Q: What are we starting from?

A: The target is a GNAT-family acetyltransferase from Halapricum: MEVTIRDAEPEDASSLDVLRAQALKMTFEDEYDRQTVGDLVATVDEELPNWIDDDRYLVAVAETEVTPVSYAVFDRKNGTILSIVTSPDYEREGFGSAILAHVETAANEHGHESLSAVAPRSALAFFEACGFETAGTAEWHGLPGVRLEKSI

The starting design is an 86-residue minibinder: GRRRRFSRRTRRFLRRLQRAAKRFLRRLLERAEEFGDPELAFIARALLKALDRATDERSIIRNIRFFAEFIVQYGDELAELFFDEQ

Computed backbone of the complex, before any changes:
């Protein structure tokens, strides 16, 4: 399946909100109650429309001819990945790693020598497969999380 | 080329699906706000905005797929909202 990666436009925000809500529900519905999942859906990446309009942030979208399948938010100033979201239906297709490679290119162009992220524990295997190492514990939206770093 | 063109019959069908999905989502949004379910209200608004912006057949198909996945993922919540009158 072919994908292309591009910068998000303001018109994408609603479709990316839907993608994120589906991914959050599928990831957390078996671990947390309905209220907790609802709070995540309402608050995770709530700034997405502002990030799309702000040159400080890279919001990248991976999409097929039919649908977006992944997006990432990168803070160019701090060298921090604020979010990577991949459709649960496409997790083994390499789209998350492809959009991470795109972010790494942008980080190198901005002069960063490393990337950092804070992610829920459920995402640890994905980040490790992409070359990140744990750098400590942290909270991710009030849930248990890990701090991650990768030299680039 | 590699671009696929849809027949007039298919385009008409897709737009009918789009209209039906929007009618359902408007009812859902009204009920979610009345019931006080912010998660369902958030998703209904996002889907409505995405469907309103869909102007070509590929974007209509994309957003109908999201709508169908939403129905599957939120089936219990939707049943509660429409059948457990509170």
């Amino acid at each position: 399946m072919e994908v292309t990666i591009r910068d998000a436009e303001p018109e994408d925000a609603s479709s990316l909100d839907v993608l994120r809500a589906q991914a959050l529900k599928m990831t957390f519905e078996d671990e947390y109650d309905r209220q907790t999942v609802g709070d995540l859906v309402a608050t995770v990446d709530e700034e997405l429309p502002n990030w799309i309009d702000d040159d400080r942030y890279l919001v990248a979208v991976a999409e097929t001819e039919v649908t977006p399948v992944s997006y990432a938010v990168f803070d160019r100033k701090n060298g921090t990945i604020l979010s990577i979201v991949t459709s649960p239906d496409y997790e083994r297709e390499g789209f998350g790693s492809a959009i991470l490679a795109h972010v790494e290119t942008a980080a190198n162009e901005h002069g960063h020598e490393s990337l950092s992220a804070v992610a829920p524990r459920s995402a640890l295997a994905f980040f490790e497969a992409c070359g990140f190492e744990t750098a400590g514990t942290a909270e991710w939206h009030g849930l248990p999380g890990v701090r991650l770093e990768k030299s680039i | 080329g590699r671009r696929r063109r849809f027949s007039r019959r298919t385009r008409r069908f897709l737009r009918r699906l789009q209209r039906a999905a929007k009618r359902f989502l408007r009812r859902l949004l009204e009920r979610a706000e009345e019931f006080g379910d912010p998660e369902l209200a958030f998703i209904a608004r996002a889907l409505l905005k995405a469907l309103d912006r869909a102007t070509d057949e590929r974007s209509i198909i994309r957003n109908i797929r999201f709508f169908a996945e939403f129905i599957v993922q939120y089936g219990d919540e939707l049943a509660e909202l429409f059948f457990d009158e509170q």

Q: Where does the binder sit?

A: Its second and third helices lie against the target's helical stretch from S14 to M26, also reaching target R34, V41 and the loop from V66 to P68. Structures and outcomes here are all computed, with no assay behind them. Every edit is to the binder, and each mutant is compared with the parent sequence, the best design so far.

Q: What does F42→M do? In helix 2, F42 rests against target D17 and V41.

A: The modelled interface deteriorates, and the mutant cannot be placed reliably. A flexible methionine may fill this spot less well than a flat ring.

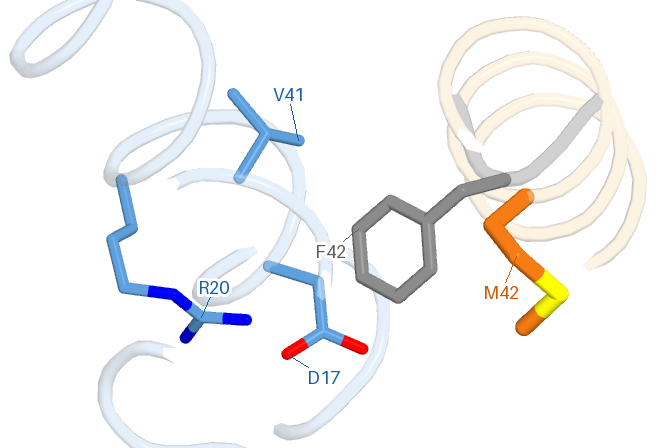
F42→M overlaid on the parent's pose near target D17, R20 and V41, with the old side chain gray, the new one orange and target residues blue. In every panel, a dashed line is a polar contact in that particular model; the description keeps to bonds found in a majority of the models.

Q: And L40→Y + R65→E? L40 in helix 2 grazes target R34, and R65 in helix 3 grazes target T67 and Y90.

A: Predicted affinity falls. The pose is uncertain, and this pair alone cannot show which edit is responsible.

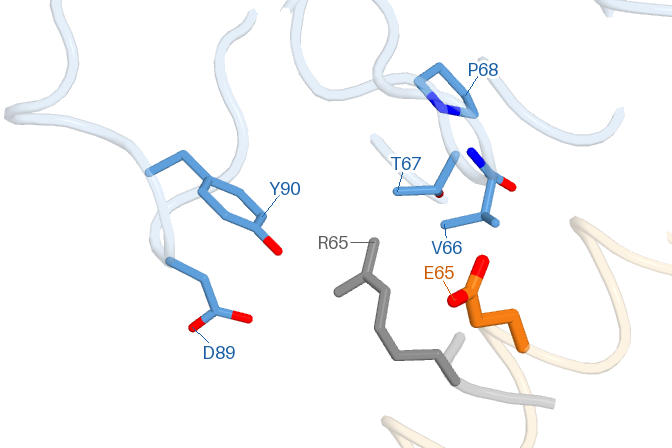
R65→E beside target V66, T67, P68, D89 and Y90.

Q: Y74 in helix 3 leans on target K25. What about Y74→F?

A: The modelled interface deteriorates, leaving no dependable pose. Only the hydroxyl is removed, so a polar tip may suit the lysine's surroundings.

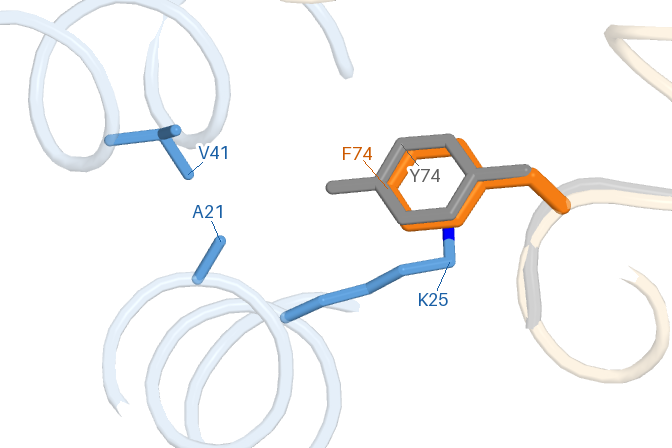
Y74→F overlaid on the parent's pose near target A21, K25 and V41.

Q: E69 in helix 3 sits near the like charge of target D89. What does E69→M do?

A: Predicted affinity holds level, with the placement uncertain. Removing the charge apparently is not enough to help.

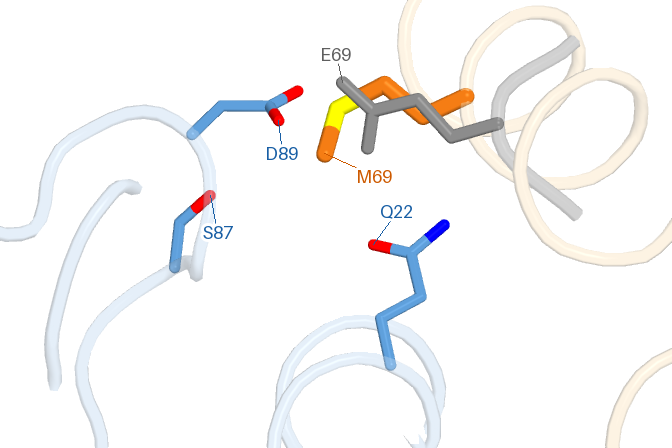
E69→M near target Q22, S87 and D89.

Q: How about E77→Y, where helix 3 has a salt bridge to target K25?

A: There is no clear change in the modelled interface. Tyrosine cannot form that bridge, but without a trustworthy pose, it is unclear whether anything compensates.

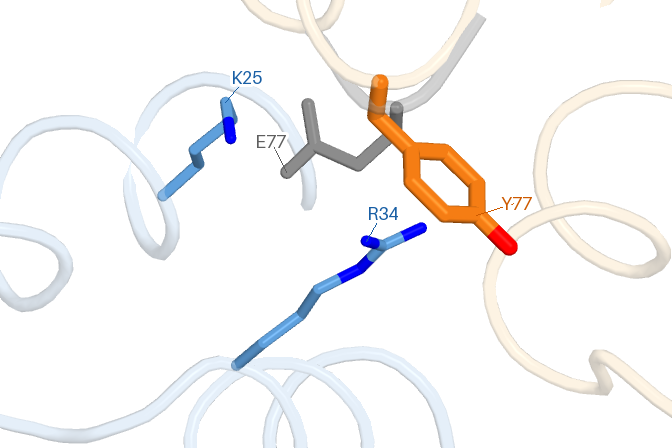
E77→Y overlaid on the parent's pose near target K25 and R34.

Q: F66 in helix 3 covers target S15, V18, L19 and P68. What follows from F66→G?

A: Predicted affinity stays about the same. The mutant's pose is unresolved, and the contacts do not explain why losing the ring costs so little.

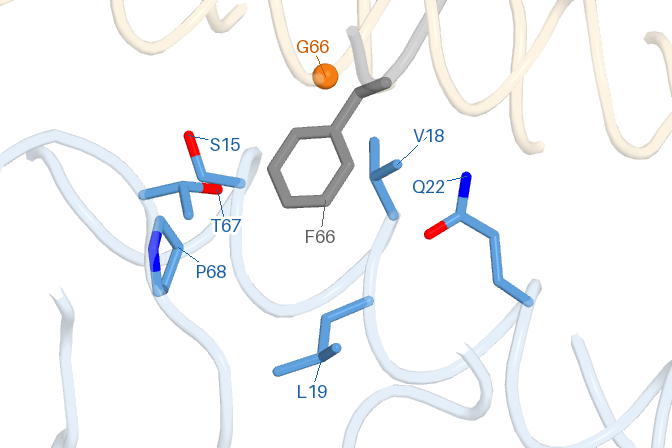
F66→G facing target S15, V18, L19, Q22, T67 and P68.

Q: A46 in helix 2 just brushes target S14, D17 and V18. What does A46→T do?

A: It lowers predicted affinity, and no reliable pose emerges. Threonine may crowd this gap, and it favors helices less than alanine does.

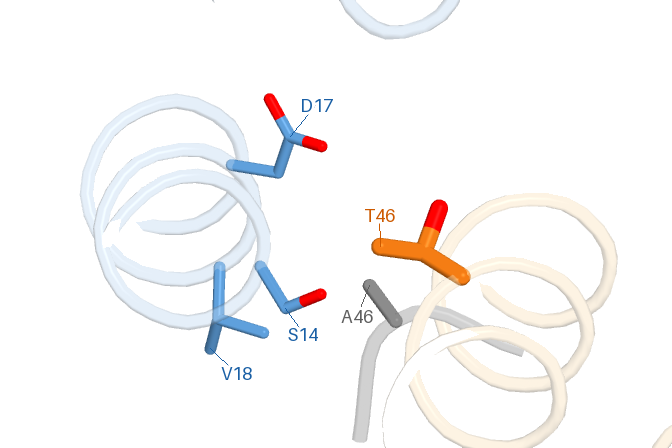
A46→T beside target S14, D17 and V18.

Q: And A46→V, facing those same residues?

A: Again the modelled interface deteriorates and the placement is doubtful. Polar and nonpolar replacements fare alike, suggesting a problem of size or branching.

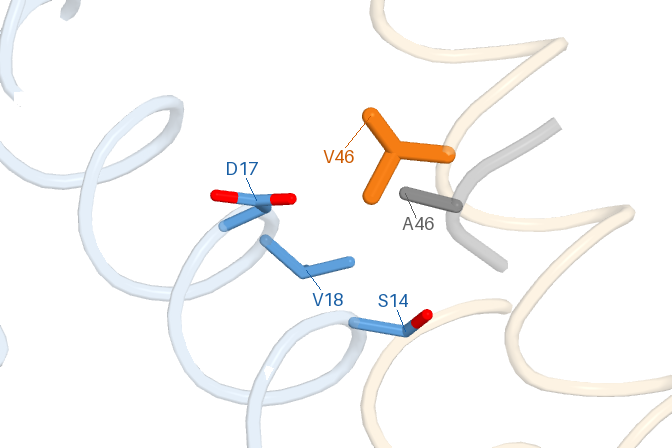
A46→V beside target S14, D17 and V18.

Q: What about F66→R, replacing the ring over target S15, V18, L19 and P68?

A: Predicted affinity is essentially unchanged. Arginine lies against target S15 and hydrogen-bonds to it and T67, while binder E39 gains a salt bridge to target R34. Polar contacts may offset the lost hydrophobic ones.

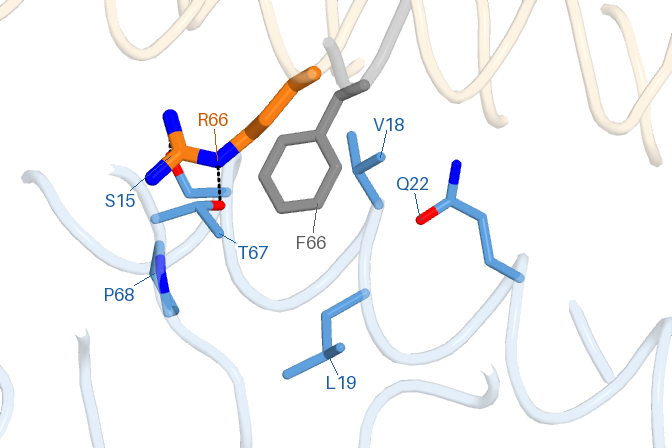
F66→R facing target S15, V18, L19, Q22, T67 and P68.

Q: What does R65→E do alone, given the arginine's light contact with target T67 and Y90?

A: The modelled interface holds steady. Glutamate only skims target V66, so charge seems to matter little here. That casts suspicion on L40→Y in the earlier pair.

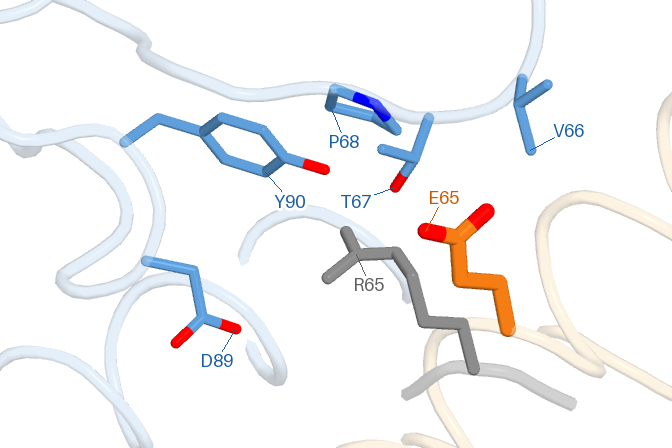
R65→E near target V66, T67, P68, D89 and Y90.

Q: And R65→H, at that same spot by target T67 and Y90?

A: The modelled interface improves, making this mutant the parent sequence. Histidine settles against target V66 and T67, where a compact ring probably fits better than a long charged chain. Binder E39 also bridges to target R34, though that accompanied F66→R without a gain.

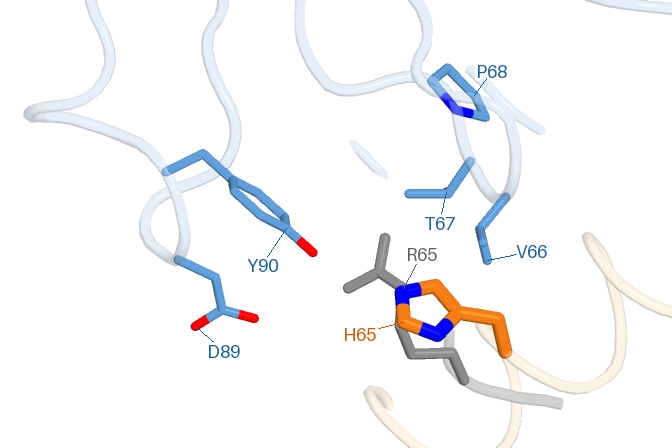
R65→H near target V66, T67, P68, D89 and Y90.

Q: What about A46→N + K49→E in helix 2? A46 skims target S14, D17 and V18, and K49 skims S14.

A: Predicted affinity falls, although N46 contacts target S14 and D17, and E49 hydrogen-bonds to S14. Crowding at binder position 46 would fit the earlier mutants, but an acid near target D17 could also be responsible.

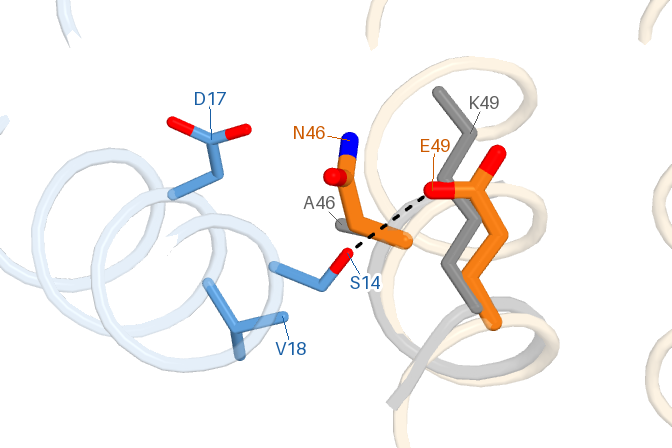
A46→N + K49→E beside target S14, D17 and V18.

Q: How does L40→Y fare alone, replacing the leucine that grazes target R34?

A: The modelled interface deteriorates. Tyrosine meets target K25, and binder E39 bridges to K25 but nears the like-charged target E29. Binder R58 gains a bridge to target E63, while binder F42 and Q73 lose their holds on target D17 and Q22, respectively. The bulky ring seems to shift the binder.

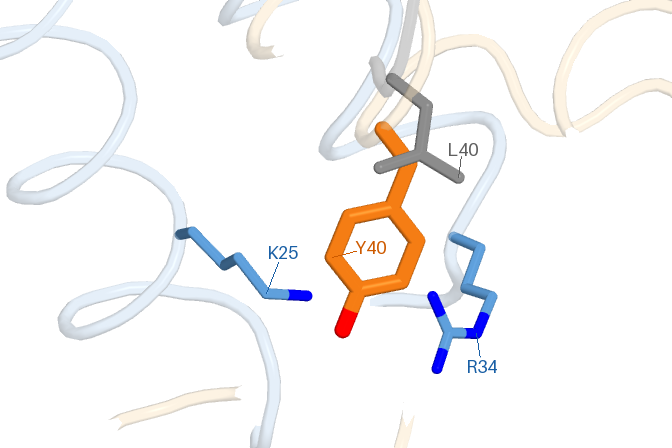
L40→Y near target K25 and R34.

Q: P38 in helix 2 has no lasting contact with the target. What does P38→K do?

A: Predicted affinity rises, and the edit joins the parent sequence. Lysine lies against target G38 and forms a salt bridge with target D39, so the gain plausibly comes from reaching an unused acid.

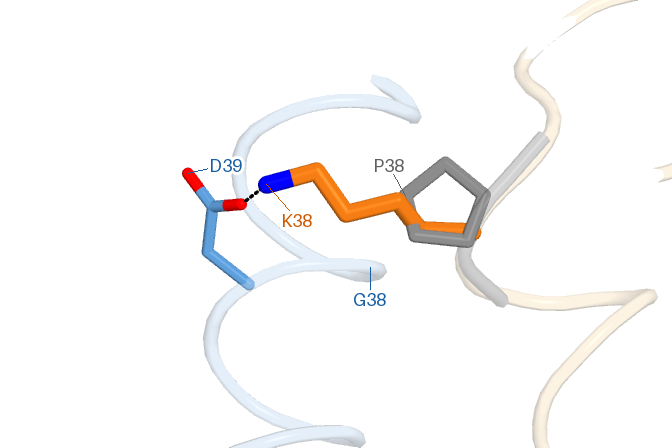
P38→K beside target G38 and D39.

Q: And R53→Q + N63→A? R53 in helix 2 has no stable target contact, and N63 in helix 3 brushes target S15.

A: The modelled interface improves, and both edits carry forward. Q53 hydrogen-bonds to target S14, while A63 makes no lasting contact. Binder K49 now leans on target S14 and binder Q73 hydrogen-bonds to target Q22, though binder E77 loses some packing with target R34. The new bonds may help, but neither edit can be credited alone.

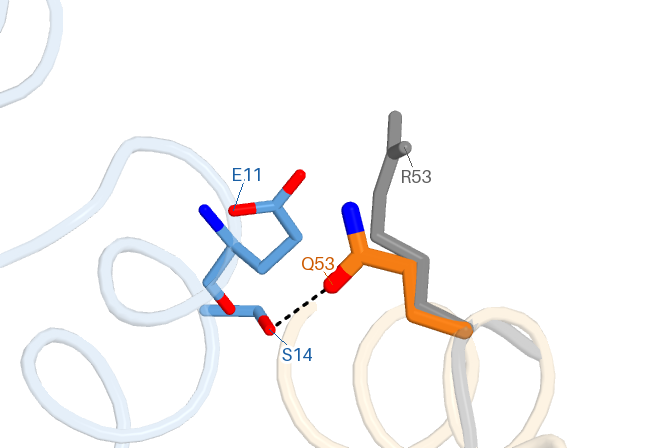
R53→Q near target E11 and S14.

Q: E77 now bridges to target K25 and R34, close to the like-charged E29. What about E77→D?

A: Predicted affinity neither rises nor falls appreciably. Aspartate keeps both bridges and nestles against target R34, and binder E39 gains a bridge to target K25. Either acid seems to serve, and the parent keeps glutamate.

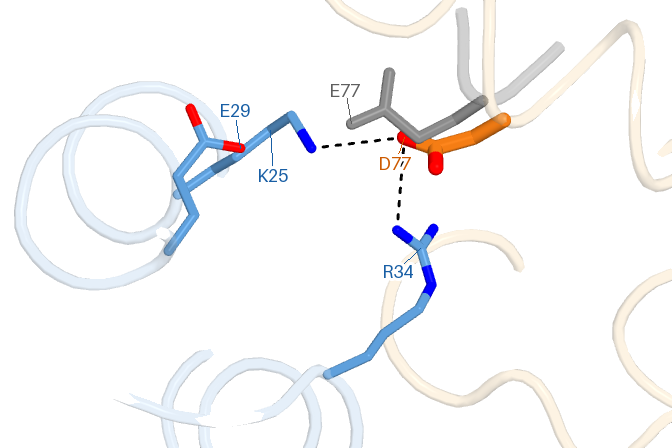
E77→D among target K25, E29 and R34.

Q: What of R62→K + Q73→N in helix 3? R62 bridges to target E63, bonds to the V66 backbone, touches P68 and sits near the like-charged R6. Q73 lies against target Q22 and hydrogen-bonds to it.

A: The modelled interface is much the same, so the parent stands. K62 keeps the bridge and touches target V66, and N73 keeps the bond to target Q22. Preserving those polar links may be enough.

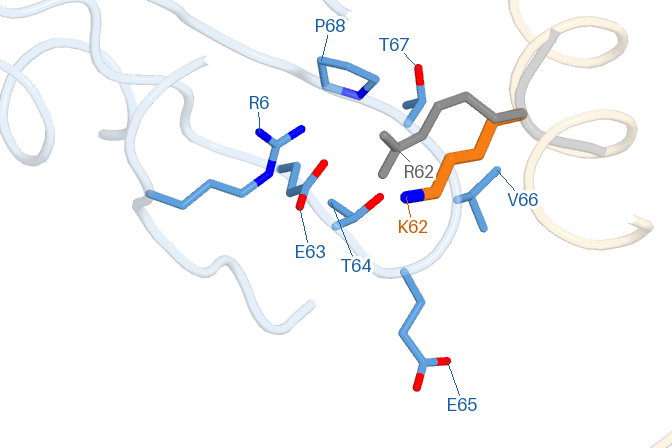
R62→K near target R6, E63, V66 and P68.

Q: What does E69→T do to the position near the like-charged target D89?

A: It raises predicted affinity and enters the parent sequence. Threonine hydrogen-bonds to target Q22, and binder E39 gains contact with target V37. Since methionine gave no gain in an earlier parent, the short polar side chain probably matters beyond removing the charge.

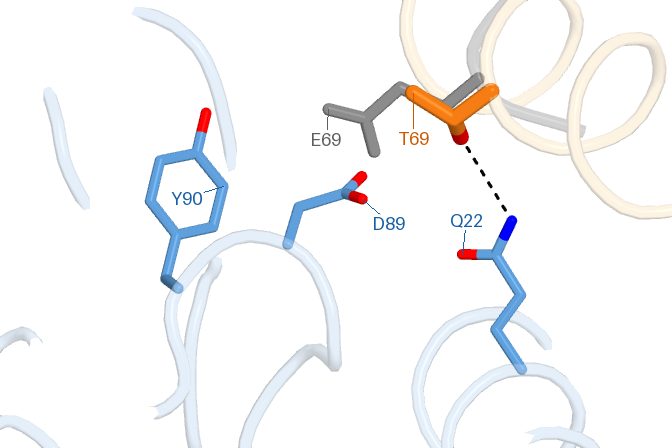
E69→T near target Q22, D89 and Y90.

Q: And K49→R, where the lysine leans on target S14?

A: Predicted affinity stays level, so lysine remains. Arginine hydrogen-bonds to target S14 and bridges to D17, but binder Q53 loses its own bond to S14. The gain and loss may cancel.

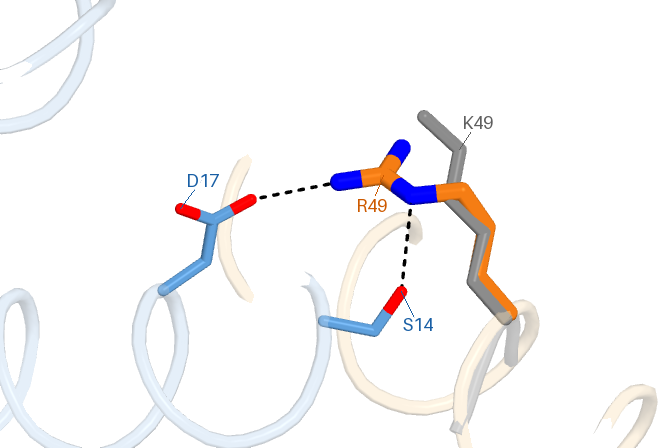
K49→R beside target S14 and D17.

Q: Which design is best overall?

A: The one carrying P38→K + R53→Q + N63→A + R65→H + E69→T. Its modelled interface is far better than the starting one, and is predicted with confidence: GRRRRFSRRTRRFLRRLQRAAKRFLRRLLERAEEFGDKELAFIARALLKALDQATDERSIIRAIHFFATFIVQYGDELAELFFDEQ

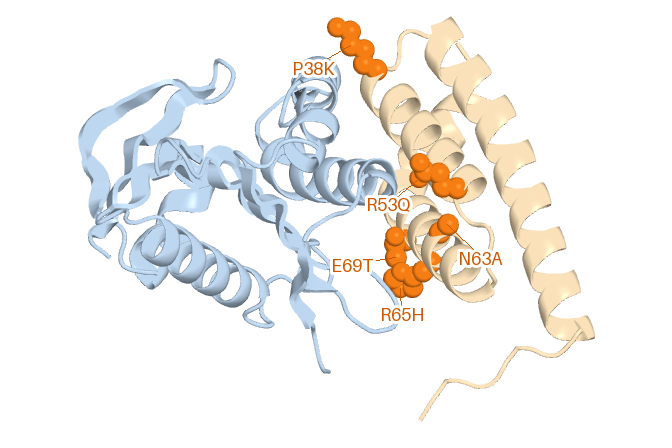
The final complex, with the target pale blue, the binder pale orange and side chains that differ from the start as orange spheres.

Q: What does this target want from a binder?

A: The predictions favor a hydrophobic center with polar partners around it. Binder F42, I43, L47 and F66 cover the patch around target V18, A21 and V41. The ring at 42 appears important, whereas 66 tolerated replacement in the starting design, and 43 and 47 are untested.

Around that center, they favor a compact ring at binder 65 against target V66 and T67, short polar T69 and an amide at 73 for target Q22, and tyrosine at 74 by target K25. Binder Q53, introduced with A63, supplies a bond to target S14. Charges pair up at the edges: binder K38 with target D39, a base at binder 62 with target E63, and binder acids at 37, 39 and 77 with target R34, the last also reaching K25.

They disfavor tyrosine at binder 40, methionine at 42, phenylalanine at 74 and enlarging A46. An added contact is also no guarantee of higher predicted affinity, especially when it displaces a neighbor's.